Biochemist: Our target is a bacterial DNA-binding protein, and the site is mostly exposed strand, with hydrophobic side chains lying among amides and charges. How does a binder cover the greasy parts without leaving polar groups stripped of water and unpaired?

The target sequence is: MSEAMFTLCGQVANVYVQPGGVSKKTGEEYDPRDKVQILGHLPMPDGGKRLELITLSVEDARPFVAAQGKKIRVPVGCFASGRSVAYFIPRGAAPALVTGS

The starting minibinder, of 79 residues, is: SLIVYLDGLRLRIKRIVLDGEPVILVLIRSKKYLSLKRARRAAKRALRQQGVDLTGKRMTPERFENDPKGVTVIVAMSN

Here is the predicted structure of the unmutated complex.
């Protein structure tokens, strides 16, 4: 079992479903997507910190609903998206509660 | 969480404690594009309506990633 290079740490602030529908551009249906919102502290170059809310899609929302209101670590991948970094929770990744370390 | 309807928006207010610090999140979803400025203003009014003292508090609106209709206003209540 290998450890992920990146782990997102924060509190599960909200879990919701982004509704599906029909694309007005293509007429094709698209599925609803489960989303998790994770609130954490982002370190800043000056040594300070900033509150940040990160919203990510999840394949299975149930573990995140169970962890709502609790601090978690979850493996993430990342890629460049224009001038920013986009993160994602890989398939099969589950949140781990941060308890008393 | 508390739901408030104001300025044609549905606002969900959540109070969270993160690392011992109180934080208020105002989660707003709209049927149409929602500007950060409008979201911050609506959140400010909703919180004041709920009796929250916002003196000296920074209210930071952030758009839901990949969702132009969702904005969260983050309010750190410490300091």
């Amino acid at each position: 079992m290998s450890e992920a290079m990146f782990t997102l740490c924060g509190q599960v602030a909200n879990v919701y479903v982004q509704p599906g529908g029909v694309s007005k551009k293509t007429g094709e249906e698209y599925d609803p997507r489960d989303k998790v919102q994770i609130l954490g502290h982002l370190p800043m170059p000056d040594g300070g910190k900033r509150l940040e809310l990160i919203t990510l899609s999840v394949e299975d929302a149930r573990p995140f609903v169970a962890a709502q209101g609790k601090k978690i670590r979850v493996p993430v991948g990342c890629f460049a998206s224009g001038r920013s970094v986009a993160y994602f929770i890989p398939r099969g990744a589950a949140p781990a509660l941060v308890t008393g370390s | 969480s508390l739901i408030v309807y104001l300025d044609g928006l549905r606002l969900r207010i959540k109070r969270i404690v993160l690392d011992g610090e109180p934080v208020i999140l105002v989660l707003i979803r709209s049927k149409k594009y929602l500007s950060l400025k409008r979201a911050r203003r609506a959140a400010k009014r909703a919180l004041r309506q709920q009796g929250v003292d916002l003196t000296g508090k920074r209210m930071t609106p952030e758009r839901f990633e990949n969702d132009p209709k969702g904005v969260t206003v983050i309010v750190a209540m410490s300091n």

Structural biologist: We can compare mutants one by one with the reference, meaning the best design so far. The structures and binding effects are all computed estimates that would need confirming by experiment.

Biochemist: If the starting binder acquires Glu21Lys/Val23Ala, which way does binding move?

Structural biologist: Far downward, by prediction. On the binder's third strand, Glu21 forms a salt bridge with target Lys49, while Val23 rests against target Leu39 and Leu51. The mutant cannot be placed reliably. Charge repulsion and lost hydrophobic bulk are both plausible causes, and this pair cannot separate them.

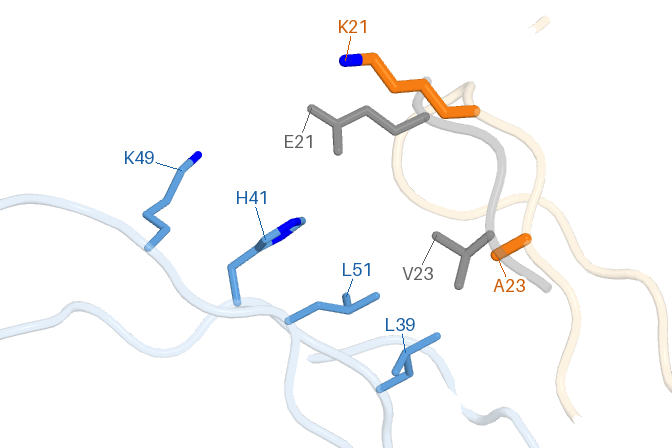
Glu21Lys/Val23Ala near target Leu39, Lys49 and Leu51, with old side chains gray, new ones orange and target residues blue. Dashes in these pictures mark polar contacts in a single prediction; a bond that most other predictions lack is treated as absent in the text.

Biochemist: Does Ile16Ala/Leu18Lys undermine what the reference already does well?

Structural biologist: Yes, predicted binding suffers severely. On the second strand, Ile16 covers target Ala13 and Leu39, and Leu18 lies across target Leu39, Gly40 and His41. No dependable complex emerges, but I infer that shrinking one side chain and charging the other spoils a largely nonpolar patch.

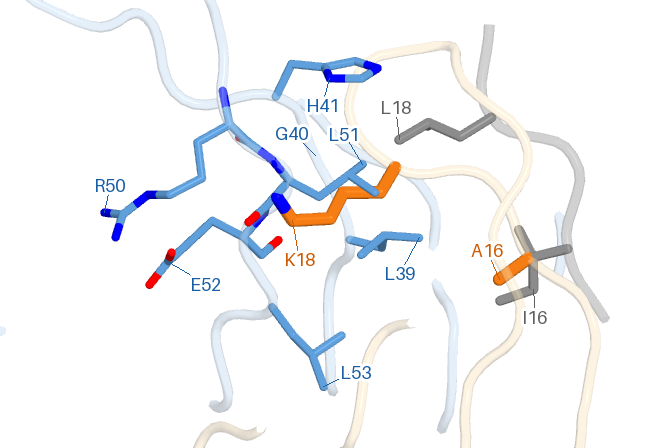
Ile16Ala/Leu18Lys laid onto the reference pose, near target Leu39, Gly40, His41 and Leu51.

Biochemist: So if I introduce Leu27Lys, does binding go down?

Structural biologist: Yes, it is predicted to drop sharply. Leu27, on the third strand, leans against target Asn14. The lysine mutant has no trustworthy placement, but the result suggests that a polar neighbour does not necessarily welcome a charge, which is costly to take out of water.

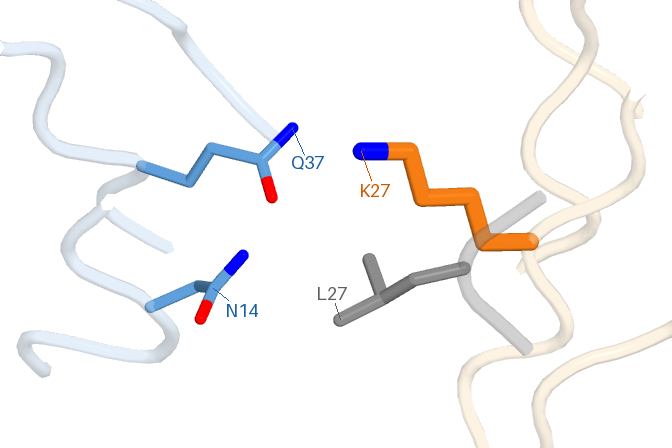
Leu27Lys beside target Asn14 and Gln37.

Biochemist: Does Leu25Trp favour or disfavour binding?

Structural biologist: It strongly disfavours it in the model. Leu25 sits on the third strand, touching target Leu39. Tryptophan is hydrophobic too, so its bulk may be the difficulty, though the mutant's geometry is too uncertain to show a clash.

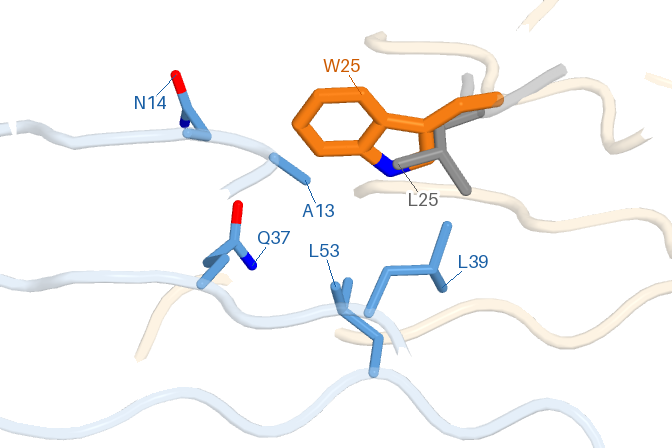
Leu25Trp near target Ala13, Leu39 and Leu53.

Biochemist: How would binding shift with Glu62His/Asp67Thr?

Structural biologist: It is expected to weaken. Glu62, on the fourth strand, sits near the like charge of target Glu52, and loop residue Asp67 grazes target Tyr16 and Gln18. Removing a repulsion ought to help, so the old contacts don't explain this, and the new ones are unresolved.

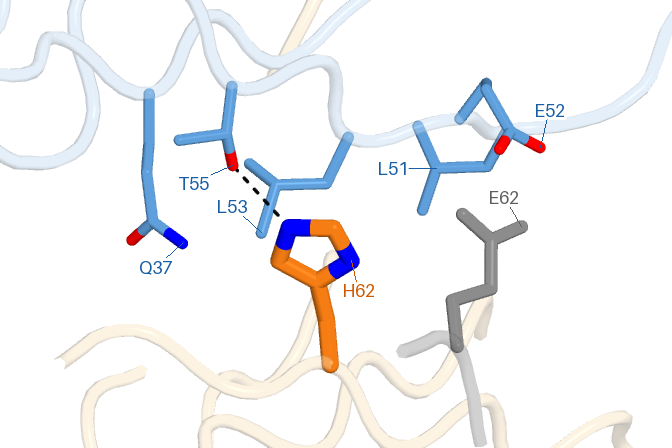
Glu62His near target Glu52, Leu53 and Thr55.

Biochemist: Imagine a binder differing from the reference only by Asp19Asn/Asp67Val. How would its affinity compare?

Structural biologist: Its predicted affinity is lower. Asp19, in a binder loop, pairs with target Lys71, and asparagine keeps the shape but loses the charge. That could account for it, but Asp67 changes too, as in the previous mutant, and there is no reliable structure to consult.

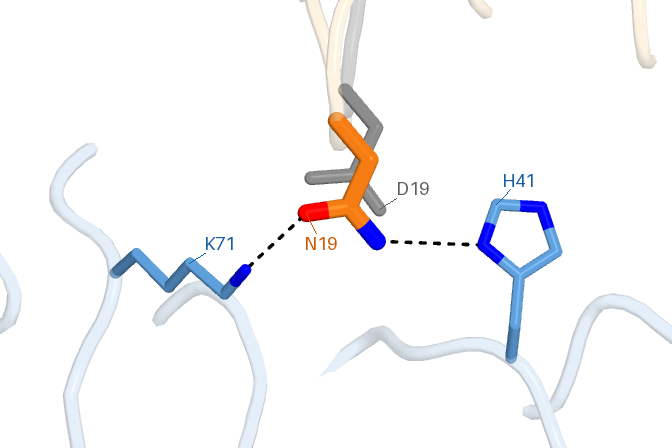
Asp19Asn beside target His41 and Lys71.

Biochemist: Suppose the reference acquires Val17Met/Asp19Phe. Where does binding go?

Structural biologist: Steeply downward, the prediction says. Val17, on the second strand, only brushes target Gln11, and phenylalanine cannot replace Asp19's salt bridge to target Lys71. Lost charge or added bulk could be responsible; the mutant finds no convincing fit.

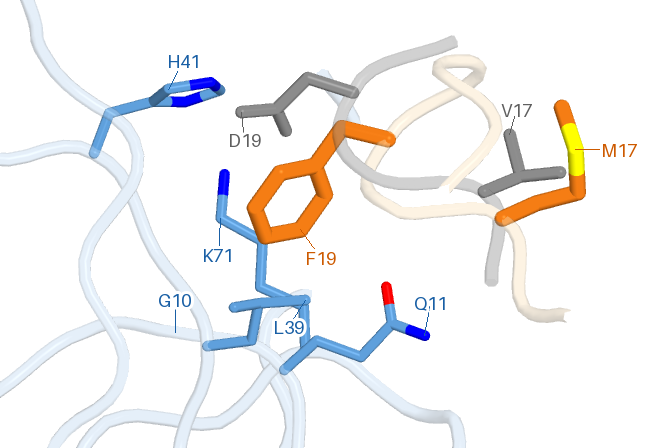
Val17Met/Asp19Phe near target Gln11, His41 and Lys71.

Biochemist: Does Gly56Asn undermine the reference?

Structural biologist: No, it keeps pace in the predictions. Neither residue at this loop position stays in touch with the target. Binder Leu27 loses its contact with target Asn14, at no evident cost. The starting design remains the reference.

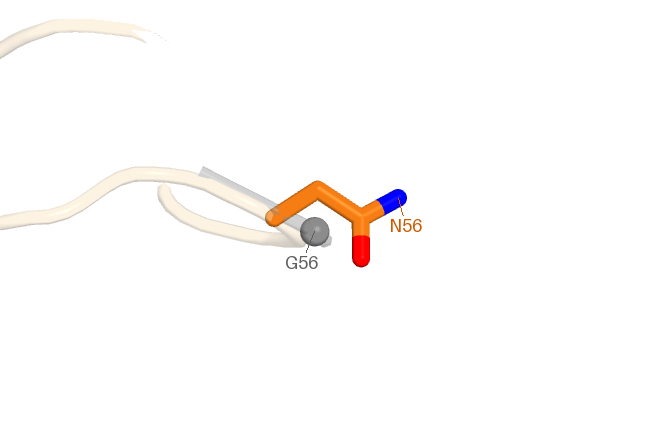
Gly56Asn, with no target residue near enough to draw.

Biochemist: If I introduce Leu27Phe/Glu62Gln, does binding go down?

Structural biologist: No, predicted binding goes up, and this becomes the reference. Phe27 keeps the contact with target Asn14, offering a flat ring to its amide. Gln62 removes the like charge beside target Glu52, only skimming that residue and Leu53. Binder Phe64 also gains contact with target Thr55. Either mutation, or both, could supply the benefit.

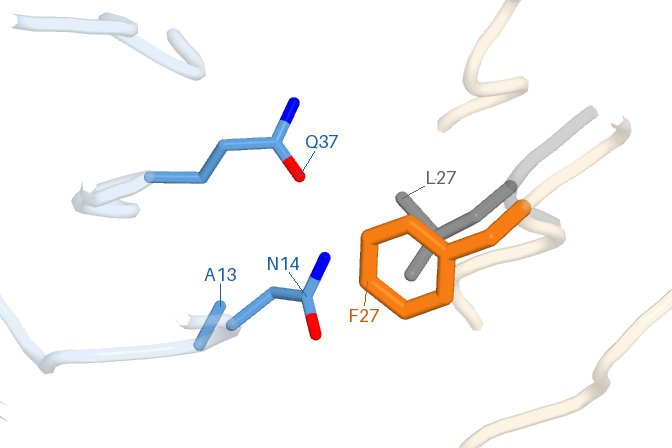
Leu27Phe near target Ala13, Asn14 and Gln37.

Biochemist: Tell me whether Leu25Met/Phe27Thr favours or disfavours binding.

Structural biologist: It disfavours it, as modelled. Met25 settles against target Ala13 and Leu53, where Leu25 in this reference only grazes Ala13 and Leu39, and binder Ile74 gains target Leu39 and Glu52. But Thr27 lets go of target Asn14, and binder Phe64 leaves target Thr55. The new packing apparently fails to repay those losses.

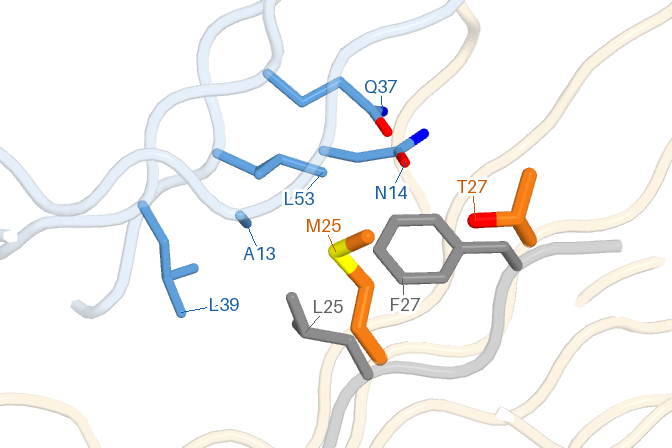
Leu25Met/Phe27Thr near target Ala13, Asn14, Leu39 and Leu53.

Biochemist: How would binding shift if the binder took on Val23Phe/Glu65His?

Structural biologist: It would weaken, by prediction. Phe23 keeps target Leu51 but loses Leu39. Loop residue Glu65 has a salt bridge to target Lys35 and a backbone hydrogen bond to target Gln18; His65 instead lies against target Ile54 and Thr55, bonding to the latter's backbone. Elsewhere, binder Asp19 releases target His41 and binder Phe64 releases target Thr55. Gains at target Gln11 and Tyr16 seem insufficient to compensate.

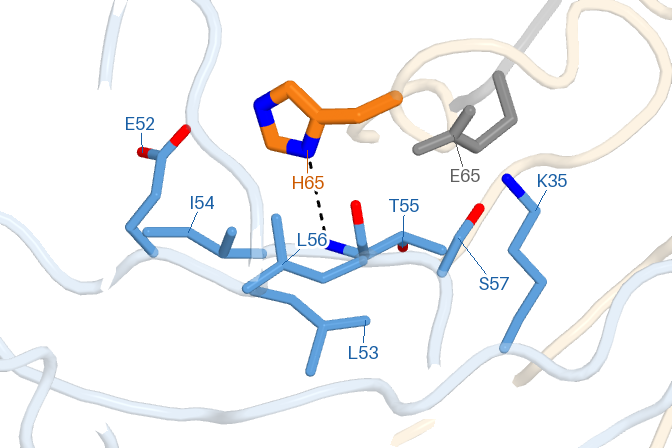
Glu65His near target Lys35, Ile54 and Thr55.

Biochemist: Picture the reference with only Lys14Arg/Gln62Arg changed. How does affinity compare?

Structural biologist: Computed affinity is roughly unchanged. Arg14, on the second strand, preserves lysine's hydrogen bond to the backbone of target Ala13. Arg62 forms a salt bridge with target Glu52 but also approaches target Arg50, so attraction and repulsion may cancel. Elsewhere, hydrogen bonds appear at target Gln11 and Gln18, while some packing at target Ala13 and Thr55 disappears. Neither mutation is kept.

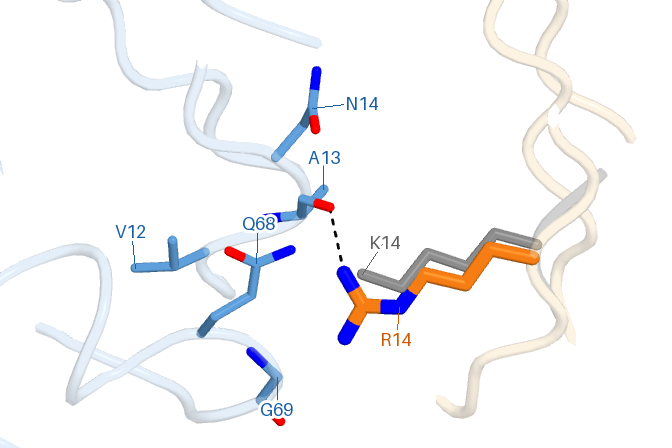
Lys14Arg near target Ala13, Asn14 and Gln68.

Biochemist: If the reference acquires Phe64Leu, which direction does binding move?

Structural biologist: Far upward in the prediction, making this the new reference. In the outgoing reference, this loop phenylalanine lies against target Leu53 and Thr55, whereas leucine meets target Tyr16. The mutation stands alone, so it earns the credit. Perhaps a smaller side chain lets the loop sit more comfortably; reaching Tyr16 is an incomplete explanation, since Phe64 also does so in the starting design.

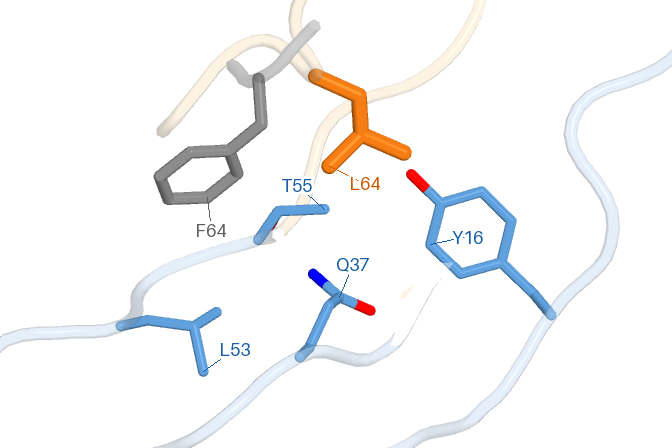
Phe64Leu among target Tyr16, Gln37, Leu53 and Thr55.

Biochemist: Does Arg29Trp/Ile74Leu undermine that interface?

Structural biologist: Yes, modelled binding is weaker. Arg29, on the third strand, lightly touches target Tyr16 and Pro19, while tryptophan finds no lasting partner. On the fifth strand, Ile74 spans target Leu51 and Leu53, but leucine retains only Leu51. Side-chain branching may matter there, although the pair leaves that unproven.

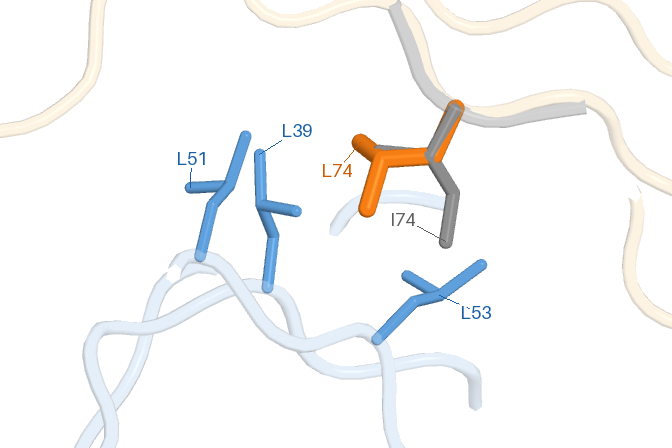
Ile74Leu near target Leu39, Leu51 and Leu53.

Biochemist: And if I introduce Leu18Lys/Asn66Glu, does binding fall?

Structural biologist: Yes, a large fall is predicted. Loop residue Asn66 scarcely reaches target Gln18, whereas Leu18 covers target Leu39, Gly40 and His41. The mutant's placement is uncertain. Both mutants carrying Lys18 fare very poorly, which casts suspicion on it, though neither isolates it.

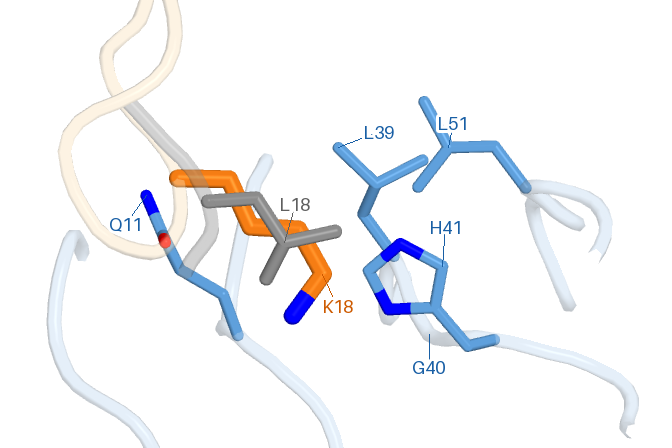
Leu18Lys near target Leu39, Gly40 and His41.

Biochemist: Would Leu64Asn/Glu65Gly favour or disfavour binding?

Structural biologist: It favours predicted binding, and both mutations join the reference. Asn64 trades leucine's contact with target Tyr16 for a hydrogen bond to target Gln37. Gly65 gives up a backbone hydrogen bond to target Gln18 and just brushes Thr55, while binder Asp67 now rests against that glutamine. Glycine's flexibility may help the amides pair, but the contributions cannot be separated.

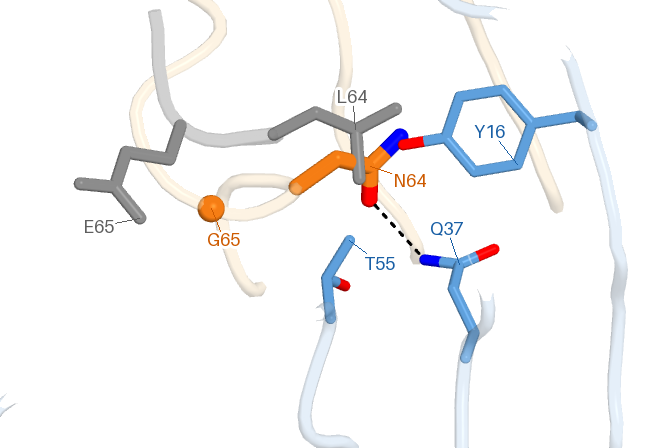
Leu64Asn/Glu65Gly near target Tyr16, Gln37 and Thr55.

Biochemist: How would binding respond to Lys14Leu?

Structural biologist: It is not expected to shift. Leucine loses the hydrogen bond to the backbone of target Ala13 and makes only glancing contact there, so that bond seems dispensable, perhaps because water can substitute. The reference keeps Lys14.

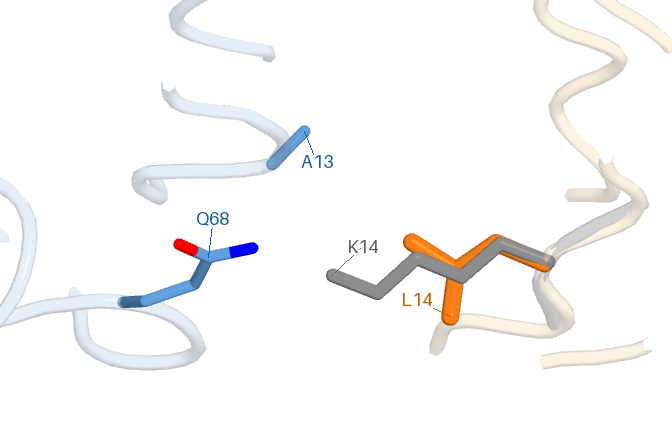
Lys14Leu beside target Ala13 and Gln68.

Biochemist: Imagine a version differing only by Arg12His/Arg29Glu. How would its affinity compare?

Structural biologist: Predicted affinity is comparable, so the reference stands. Arg12, on the second strand, hydrogen-bonds to target Asn14, and Arg29 now lies against target Pro19. Neither replacement holds a contact, suggesting that these interactions add little net benefit.

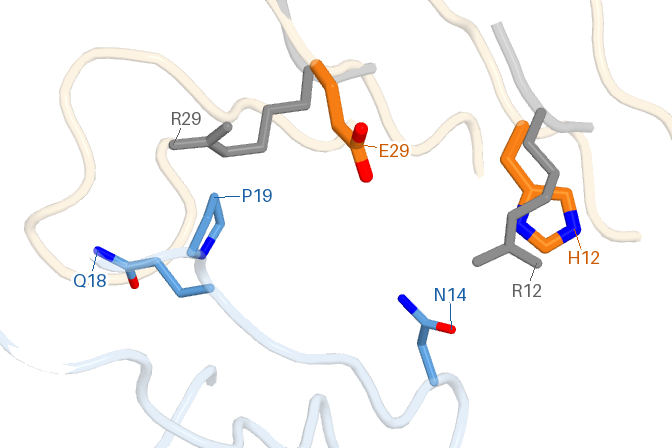
Arg12His/Arg29Glu near target Asn14, Gln18 and Pro19.

Biochemist: Which design comes out best overall?

Structural biologist: The one carrying Leu27Phe/Glu62Gln/Phe64Asn/Glu65Gly. Its predicted binding is far better than that of the starting design, and its interface is modelled with confidence.

Its sequence is: SLIVYLDGLRLRIKRIVLDGEPVILVFIRSKKYLSLKRARRAAKRALRQQGVDLTGKRMTPQRNGNDPKGVTVIVAMSN

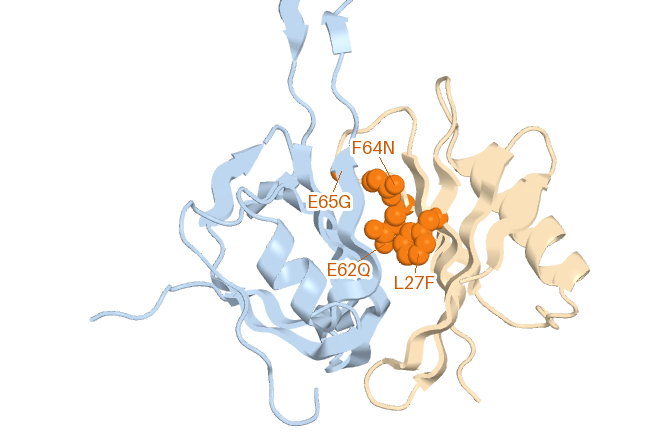
The whole final complex, with the target pale blue, the binder pale orange and side chains that differ from the start as orange spheres.

Biochemist: What does this target want from a binder, then?

Structural biologist: The predictions favour an aliphatic centre: binder Ile16, Leu18, Val23, Leu25 and Ile74 covering target Ala13, Leu39, Leu51 and Leu53. Beside it they favour acids at binder positions 19 and 21, facing target Lys71 and Lys49, and a hydrophobic residue at 27, where phenylalanine meets target Asn14 and Gln37.

Neutral polar groups complete the best modelled interface. Binder Gln62 hydrogen-bonds to the backbone of target Leu53, and binder Asn64 and Thr72 to target Gln37. Binder position 64 does better with leucine than phenylalanine, and better again with asparagine alongside Gly65. Binder positions 12, 14 and 56 look tolerant, as does 29 toward glutamate.

The predictions argue most directly against lysine at binder position 27 and tryptophan at 25. On the less specific evidence of paired mutations, they also discourage shrinking, reshaping or charging the hydrophobic centre, and removing the acids that face the target's Lys49 and Lys71.